# Design review of an antibody Fv against Veg protein

The target was Veg protein from Bacillota. The binding site lay mainly along its N-terminal helix, with additional residues from later in the chain.

Target sequence: MLAATNALLQIRRSLETHVGQQIRLRAHRGRRKTLEKVGVLENTYPSIFVVRIDEPNYNQRLSFSYADVLTETVELTLMQKARESKTKNLA

Starting Fv: VH: QVQLVQSGAEVKKPGSSVKVSCKASGGTSRNYFFSWVRQAPGQGLEYLGYIFSILGITNYNEKFKGRVTITADKSTSTAYMELSSLRSEDTAVYYCARVDFSRDSFEEDTYVWGQGTMVTVSS VL: DVVMTQSPLSLPVTLGQPASISCRSSQSLQDDDGNNYLNWFQQRPGQSPRRLIYKASNRASGVPDRFSGSGSGTDFTLKISRVEAEDVGVYYCMQTLGVLHTFGQGTKLEIK

Co-folded model of the target and the binder:
Amino acid sequence: MLAATNALLQIRRSLETHVGQQIRLRAHRGRRKTLEKVGVLENTYPSIFVVRIDEPNYNQRLSFSYADVLTETVELTLMQKARESKTKNLA
Amino acid sequence: QVQLVQSGAEVKKPGSSVKVSCKASGGTSRNYFFSWVRQAPGQGLEYLGYIFSILGITNYNEKFKGRVTITADKSTSTAYMELSSLRSEDTAVYYCARVDFSRDSFEEDTYVWGQGTMVTVSS
Amino acid sequence: DVVMTQSPLSLPVTLGQPASISCRSSQSLQDDDGNNYLNWFQQRPGQSPRRLIYKASNRASGVPDRFSGSGSGTDFTLKISRVEAEDVGVYYCMQTLGVLHTFGQGTKLEIK
């Protein structure tokens, strides 16, 4: 349904320039469930982008399409500066 | 269709700052990209940068060396462009522009411009 | 940065005759989806720009069919099949492939 548009391209390009930034994400999962996490925009790919969520004992990677941003199925908010001092203790 | 209405003309002294607003009405209310473009008298169009207002992502033309700041208020569908440390060569008409989409197919069909805001920098 | 170069910069045209404007980019504007992200804008005297053509060859809504765009990769052309008095103004190409959009220098179309 969602065809390639300048909006999807611009979302991809915008995220590409912010790889490595800390972000807050909010994803809607069914009727009342909302996933809310803070993580790092780890990488962008032609069809999807990947967010790394750093938990105290493990890292989790989530992927989303650019259409998920366009439709607000996932909501992203950039954090001002990435703070990474604690995220490497599990690597 | 979206319509863009900008704030009125401004006269500024060198070294000061100007903040121009651009309010969107009509069209879709989602996933706004507000671009800012300027045109000095008798000159061509020059891209300043944009904001993707949903995410707050901004990207700026390096020529302005951090003098430009673009912000948005999603609740009022308004974008702002602030240019600091003004010089006489910043005298120009400043335009906002936005892409609008068909709601049914998300196909791009317009690139709408505001009416322009004249900013004059003089001593 | 993608540099956009237009020619000619000044285009005097006899009313009713065709006009052609060239735009060349310093790198390909074709993305991996096959589309060419090149736009054409018209700015009539004293007015804001308006878009004529998007994605190289698609006419924007409300634009007369005497305007057409063509080209791919790095070379693009705007054609007006029969110039009318209302076509006076400056024409700009603009790329939207990159994060930052860039314009050609503009082509001033005048009736001679």

H: and L: mark the antibody's heavy and light chains, each numbered sequentially, while residues without a prefix belong to the target. All structures and outcomes were computed, and none was measured in an assay.

## H:F33M

H:Phe33, in CDR-H1, rested against Gln10 and Ile11 on the target helix. The methionine variant was predicted to bind about as well as the starting design, which was retained. The pose shifted and methionine kept only Gln10, but new CDR-H2 contacts with Gln10 and Leu70 may have compensated.

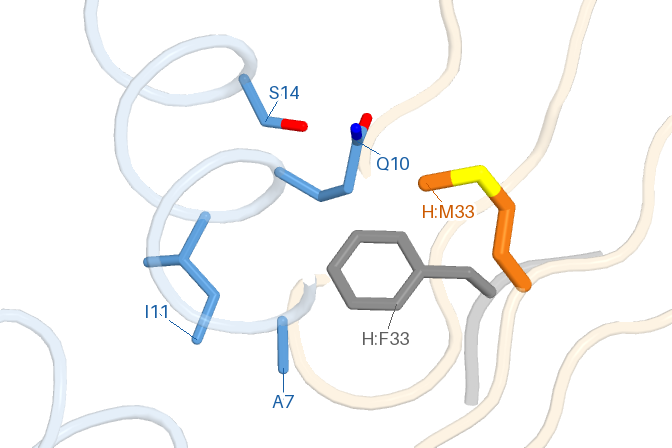
H:F33M, with the old side chain gray, the new one orange, and target Ala7, Gln10, Ile11 and Ser14 blue. Only one of the repeated predictions is pictured each time, with dashes for its possible hydrogen bonds; the text counts only contacts that most of the models share.

## H:Y50A, H:S105Y and L:V99Q

H:Tyr50 (CDR-H2) hydrogen-bonded to Ser14, H:Ser105 (CDR-H3) grazed Met1, and L:Val99 (CDR-L3) lay against Arg13. Predicted engagement was comparable to the starting design, so the changes were dropped. In a shifted pose, alanine lost Ser14, tyrosine made backbone hydrogen bonds with Ala4 and Thr5, and glutamine kept Arg13. Gains and losses plausibly cancelled.

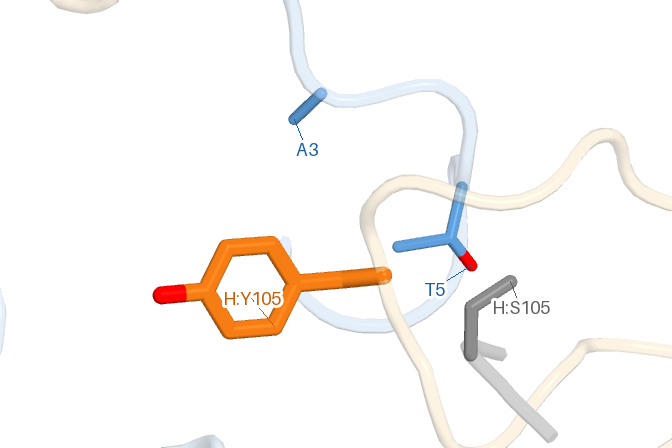
H:S105Y near Ala3 and Thr5, with the old binder overlaid on the new pose.

## H:I57Q, L:D32R and L:L97M

H:Ile57 (CDR-H2) contacted Ser14 and His18, L:Asp32 (CDR-L1) formed a salt bridge with Arg12, and L:Leu97 (CDR-L3) made a backbone hydrogen bond to Arg13. In modelled binding, the advantage stayed with the starting design. The variant could not be placed reliably. Repulsion between the new arginine and Arg12 was one possible cause.

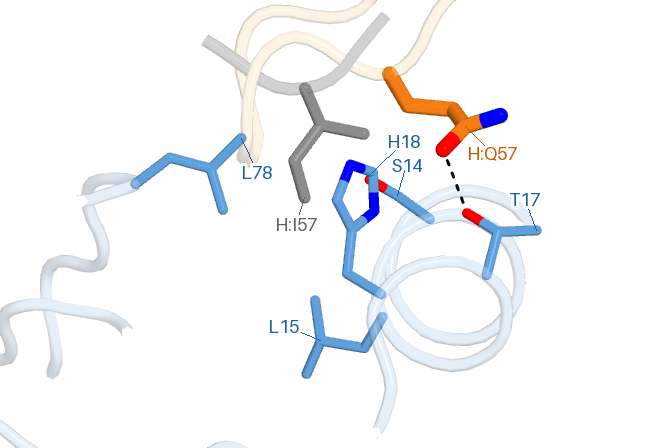
H:I57Q with Ser14, Leu15, Thr17, His18 and Leu78.

## H:F52L, H:T58S and H:S102A

In CDR-H2, H:Phe52 leaned on Ile11. Neither H:Thr58 nor H:Ser102 (CDR-H3) touched the target consistently. Predicted binding was higher, and this became the best design so far. Leucine kept Ile11, while H:Ile54 reached Val69, H:Leu55 reached Leu15, and L:Val99 gained a backbone hydrogen bond to Gln10. Removing the ring may have let the hydrophobic loop settle closer, though no change was tested alone.

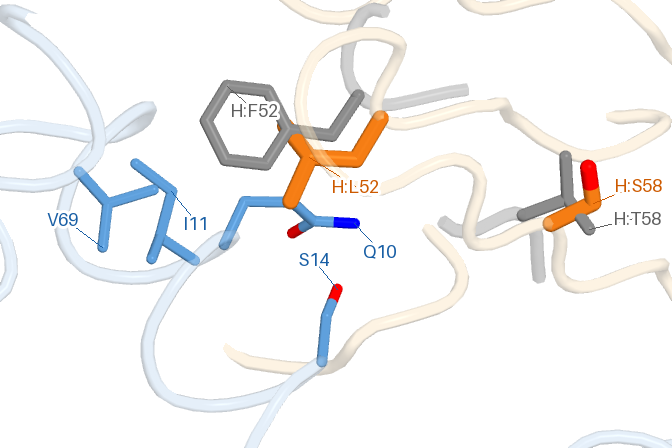
H:F52L and H:T58S with Gln10, Ile11, Ser14 and Val69.

## H:F101L

H:Phe101, in CDR-H3, sat against Leu70. The leucine variant was expected to bind as well as the best design so far and was not adopted. As the pose shifted, leucine met Asn6, Ala7 and Gln10, and CDR-H2 added contacts with Ile11 and Thr17. Losses elsewhere, including Thr71 and Pro46, may have offset these.

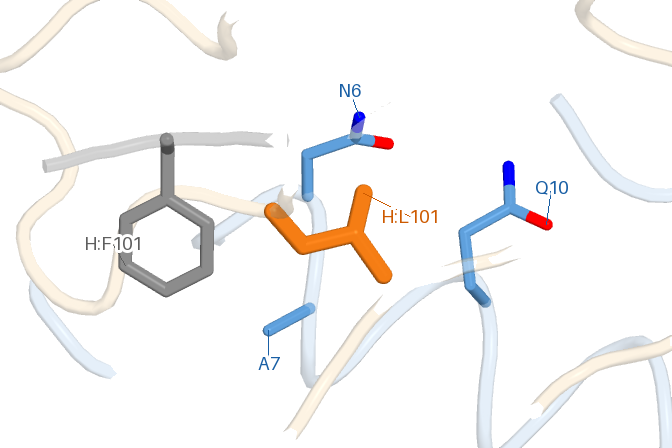
H:F101L near Asn6, Ala7 and Gln10, with the old binder overlaid on the new pose.

## H:F33L

H:Phe33 now contacted Ala7 and Gln10. With leucine there, computed engagement improved greatly, and the change was carried forward. Leucine touched only Gln10, and the pose shifted, bringing H:Ile54 and H:Leu55 onto Ile11 and H:Asn59 into a hydrogen bond with Thr17. H:F101L had gained the same contacts without benefit, so they did not explain the result. A compact, branched side chain may simply have fitted the helix better.

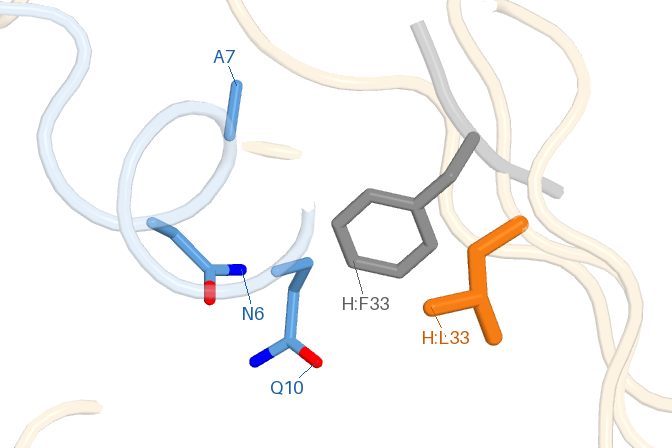
H:F33L beside Asn6, Ala7 and Gln10.

## H:V99T, H:T110V and L:L97F

In CDR-H3, H:Val99 brushed Asn6 and H:Thr110 had no stable contact. L:Leu97 touched Leu9 and bonded to Arg13. The predicted result was a tie, leaving the best design so far unchanged. Phenylalanine preserved both interactions, probably because it remained hydrophobic and the hydrogen bond used backbone.

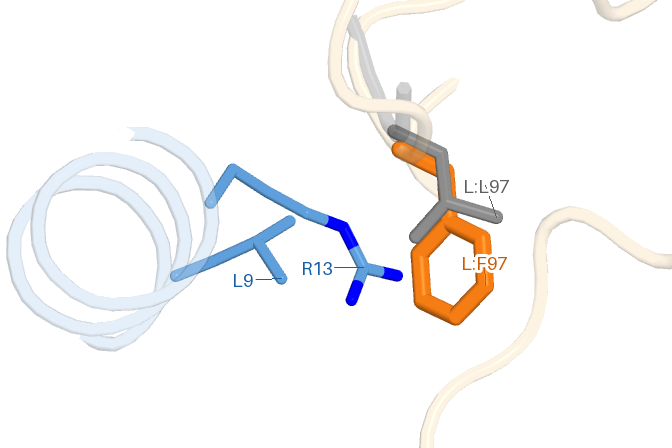
L:L97F beside Leu9 and Arg13.

## H:I54Y

H:Ile54, in CDR-H2, nestled among Ile11, Val69 and Glu72. For tyrosine, predicted binding was far lower, and the change was rejected. Of those three contacts only Glu72 remained, and a new bond from H:Asn31 to the Leu70 backbone did not compensate. The larger, more polar side chain apparently could not fit the hydrophobic patch.

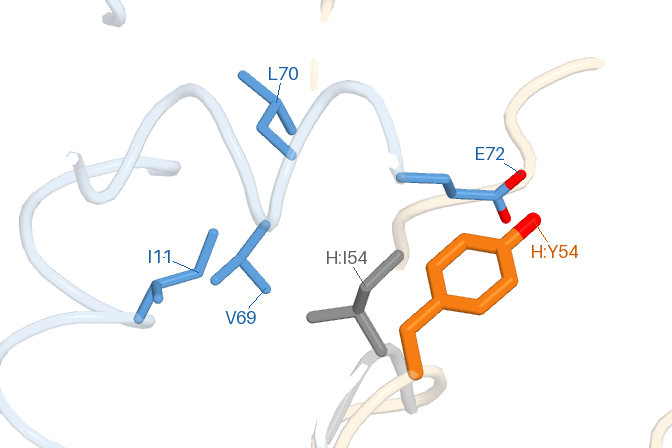
H:I54Y with Ile11, Val69, Leu70 and Glu72.

## H:L33Y, H:S105L and L:V99K

H:Leu33 contacted Gln10, H:Ser105 skimmed Ala3, and L:Val99 lay against Arg13 and Thr17. The variant was expected to bind less tightly than the best design so far and was set aside. Tyrosine scarcely reached Gln10, leucine found Leu2, and lysine exchanged Arg13 for Glu16. Restoring a ring in place of H:Leu33, or adding positive charge near Arg13, could have been responsible.

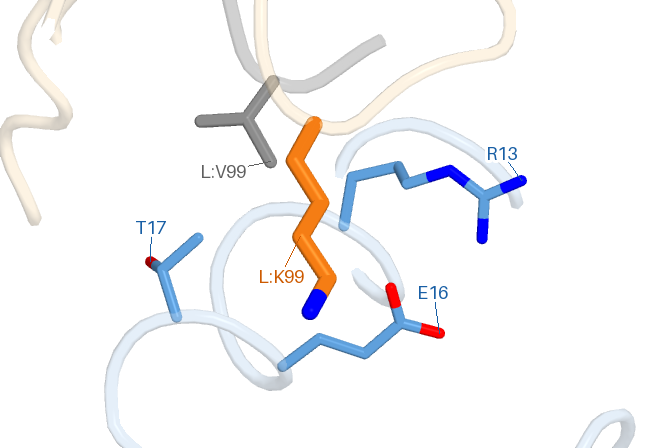
L:V99K with Arg13, Glu16 and Thr17.

## L:D33E, L:N35D and L:T96S

L:Asp33 and L:Asn35 (CDR-L1) lightly touched Thr5, while L:Thr96 (CDR-L3) made a backbone hydrogen bond to Gln10. Modelled engagement was comparable, and none was kept. Glutamate lost a marginal contact, aspartate retained one, and serine preserved the bond, suggesting that little depended on these side-chain differences.

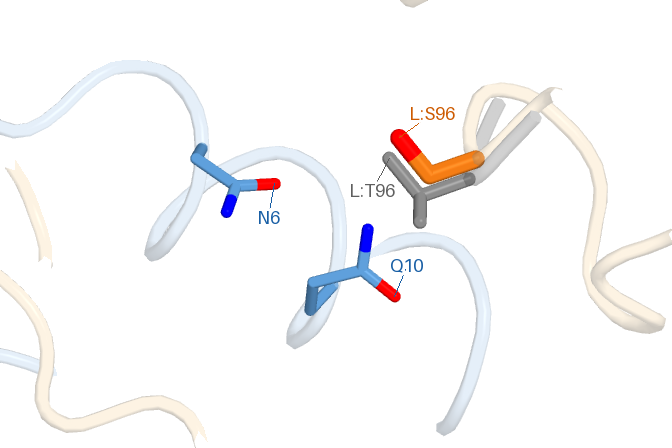
L:T96S beside Asn6 and Gln10.

## H:F34T, H:S105P and L:L97F

H:Phe34 (CDR-H1) had no lasting contact, H:Ser105 grazed Ala3, and L:Leu97 engaged Leu9 and Arg13. Predicted binding tied with the best design so far, which stood. Phenylalanine again kept both interactions, and proline brushed Thr5. L:Tyr37 and L:Lys55 lost hydrogen bonds to Thr5, suggesting that those bonds were dispensable here.

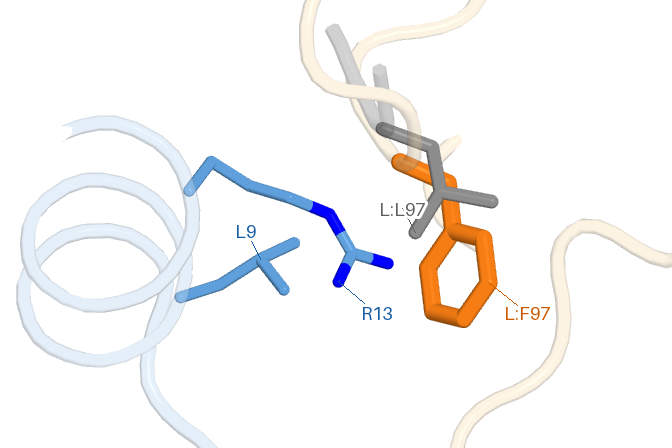
L:L97F with Leu9 and Arg13.

## H:G56S, L:D31Y and L:V99A

H:Gly56 (CDR-H2) made no consistent contact. L:Asp31 (CDR-L1), initially paired with Arg13, now formed a salt bridge with Arg12, and L:Val99 touched Arg13 and Thr17. Computed binding was higher, and all three changes were carried forward. Tyrosine lay against Leu9 and Arg12 and hydrogen-bonded to the latter. Alanine loosened its contacts, serine made none, and L:Asp33 gained a bond to Thr5. The ring may have added buried surface while keeping a polar link, but its effect was not isolated.

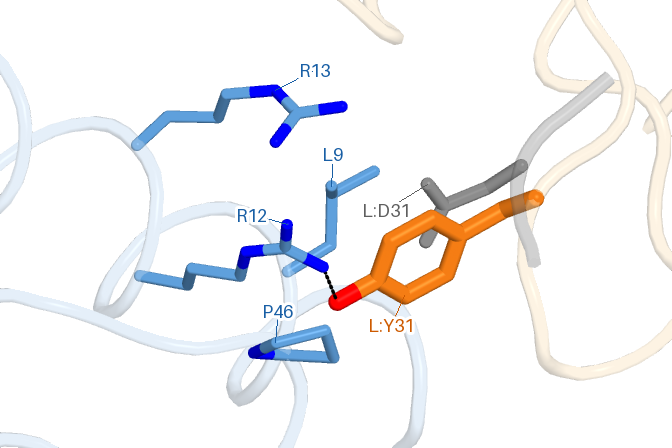
L:D31Y with Leu9, Arg12, Arg13 and Pro46.

## H:L33V, L:D32R and L:L97R

H:Leu33 touched Gln10, L:Asp32 paired with Arg12, and L:Leu97 engaged Leu9 and Arg13. This design was predicted to bind far less tightly and was discarded. Valine kept Gln10 in a shifted pose. L:Arg32 turned to Pro46 and Ser47 with the salt bridge gone, while L:Arg97 sat close to Arg13. Adding positive charges to this basic face was the likeliest problem.

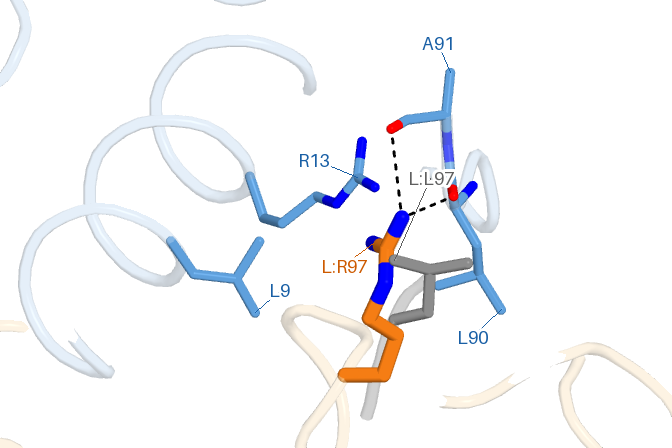
L:L97R with Leu9, Arg13, Leu90 and Ala91.

## H:S58N, H:D109T and L:H101T

H:Ser58 brushed His18, H:Asp109 (CDR-H3) hydrogen-bonded to Asn6, and L:His101 (CDR-L3) to Gln10. Predicted engagement was sharply reduced, and the changes were dropped. The pose moved, and none of the replacements held a contact. Losing two partners for the target's amide side chains probably outweighed new packing against Leu8 and Leu70.

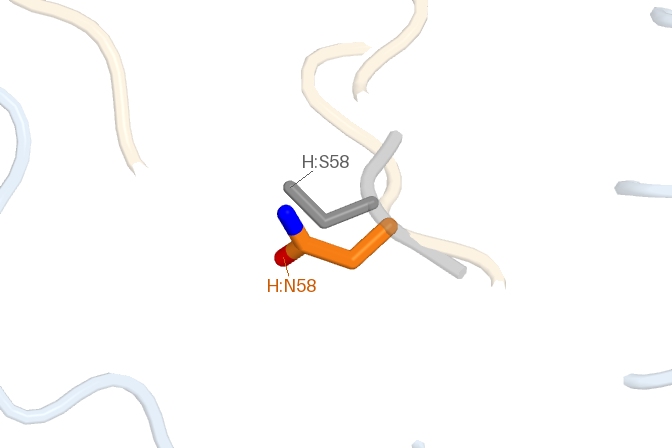
H:S58N, with no target residue near enough to be drawn.

## H:L52F, H:S58G and L:K55H

H:Leu52 rested on Ile11, H:Ser58 grazed His18, and L:Lys55 (CDR-L2) bonded to Thr5. In modelled binding, the best design so far kept its place by a wide margin. Phenylalanine added Gln10 and histidine bonded to Asn6, but hydrogen bonds elsewhere to Thr17 and Thr5 disappeared. The restored ring may have crowded the helix, consistent with the earlier gain accompanying H:F52L, although both designs included other changes.

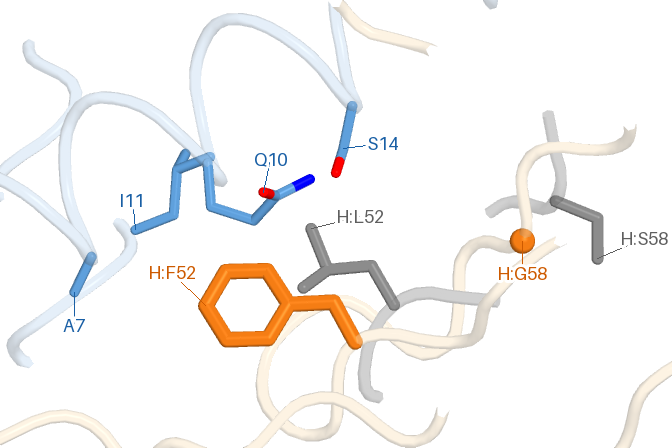
H:L52F and H:S58G with Ala7, Gln10, Ile11 and Ser14.

## H:Y50T, H:N59Q and L:Y31Q

In CDR-H2, H:Tyr50 bonded to Ser14 and H:Asn59 to Thr17, while L:Tyr31 engaged Leu9 and Arg12. Predicted binding was lower, so the design was not kept. Threonine lost Ser14, H:Gln59 retained its bond but not its packing, and L:Gln31 kept only Leu9. Since an earlier design had lost the Ser14 bond and still tied, the missing Arg12 interactions seemed the likelier cause.

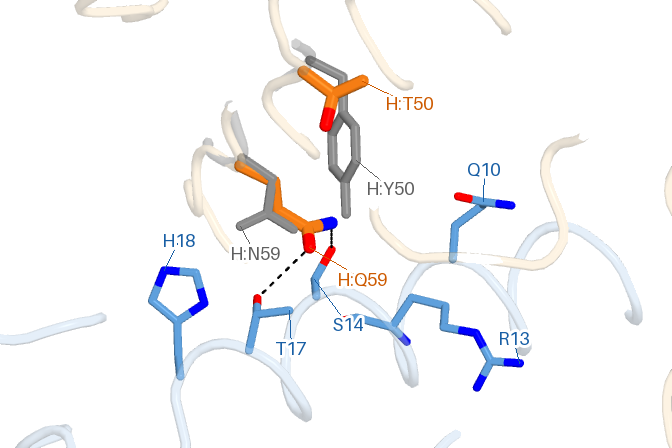
H:N59Q and H:Y50T with Gln10, Arg13, Ser14, Thr17 and His18.

## The final design and what the target favored

Final Fv: VH: QVQLVQSGAEVKKPGSSVKVSCKASGGTSRNYLFSWVRQAPGQGLEYLGYILSILSISNYNEKFKGRVTITADKSTSTAYMELSSLRSEDTAVYYCARVDFARDSFEEDTYVWGQGTMVTVSS VL: DVVMTQSPLSLPVTLGQPASISCRSSQSLQYDDGNNYLNWFQQRPGQSPRRLIYKASNRASGVPDRFSGSGSGTDFTLKISRVEAEDVGVYYCMQTLGALHTFGQGTKLEIK

The best design overall combined H:F33L, H:F52L, H:G56S, H:T58S, H:S102A, L:D31Y and L:V99A. It was predicted to bind far better than the start, with a confidently modelled interface.

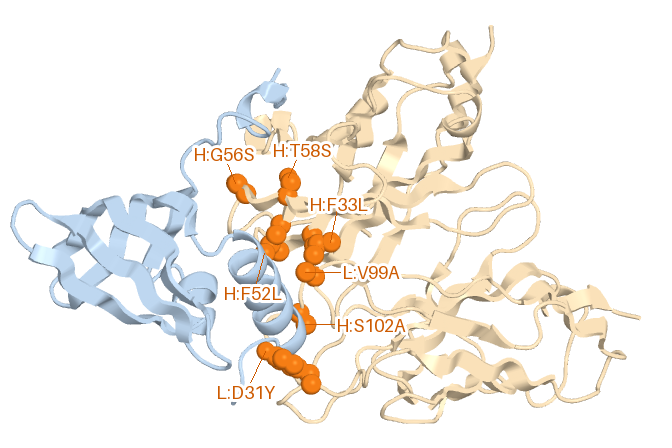
The final complex, with the target pale blue, the binder pale orange, and side chains that differ from the start as orange spheres.

The predictions favored aliphatic heavy-chain residues against the helix and its neighboring hydrophobic patch: H:Leu33 on Gln10, H:Leu52 on Ile11, and H:Ile54 and H:Leu55 across Ile11 and Val69. H:Leu33 and H:Ile54 had the firmest support, from single changes. On the light chain, the favored arrangement placed the ring of L:Tyr31 over Leu9 and Arg12, acidic L:Asp32 beside Arg12, and hydrophobic L:Leu97 or L:Phe97 on Leu9. It also kept H:Asp109 and L:His101 as hydrogen-bond partners for Asn6 and Gln10.

The predictions disfavored aromatic rings in place of H:Leu33, H:Ile54 and probably H:Leu52. On the less direct evidence of combined changes, they also argued against positive charge near Arg12 and Arg13, and against removing the polar partners of Asn6 and Gln10.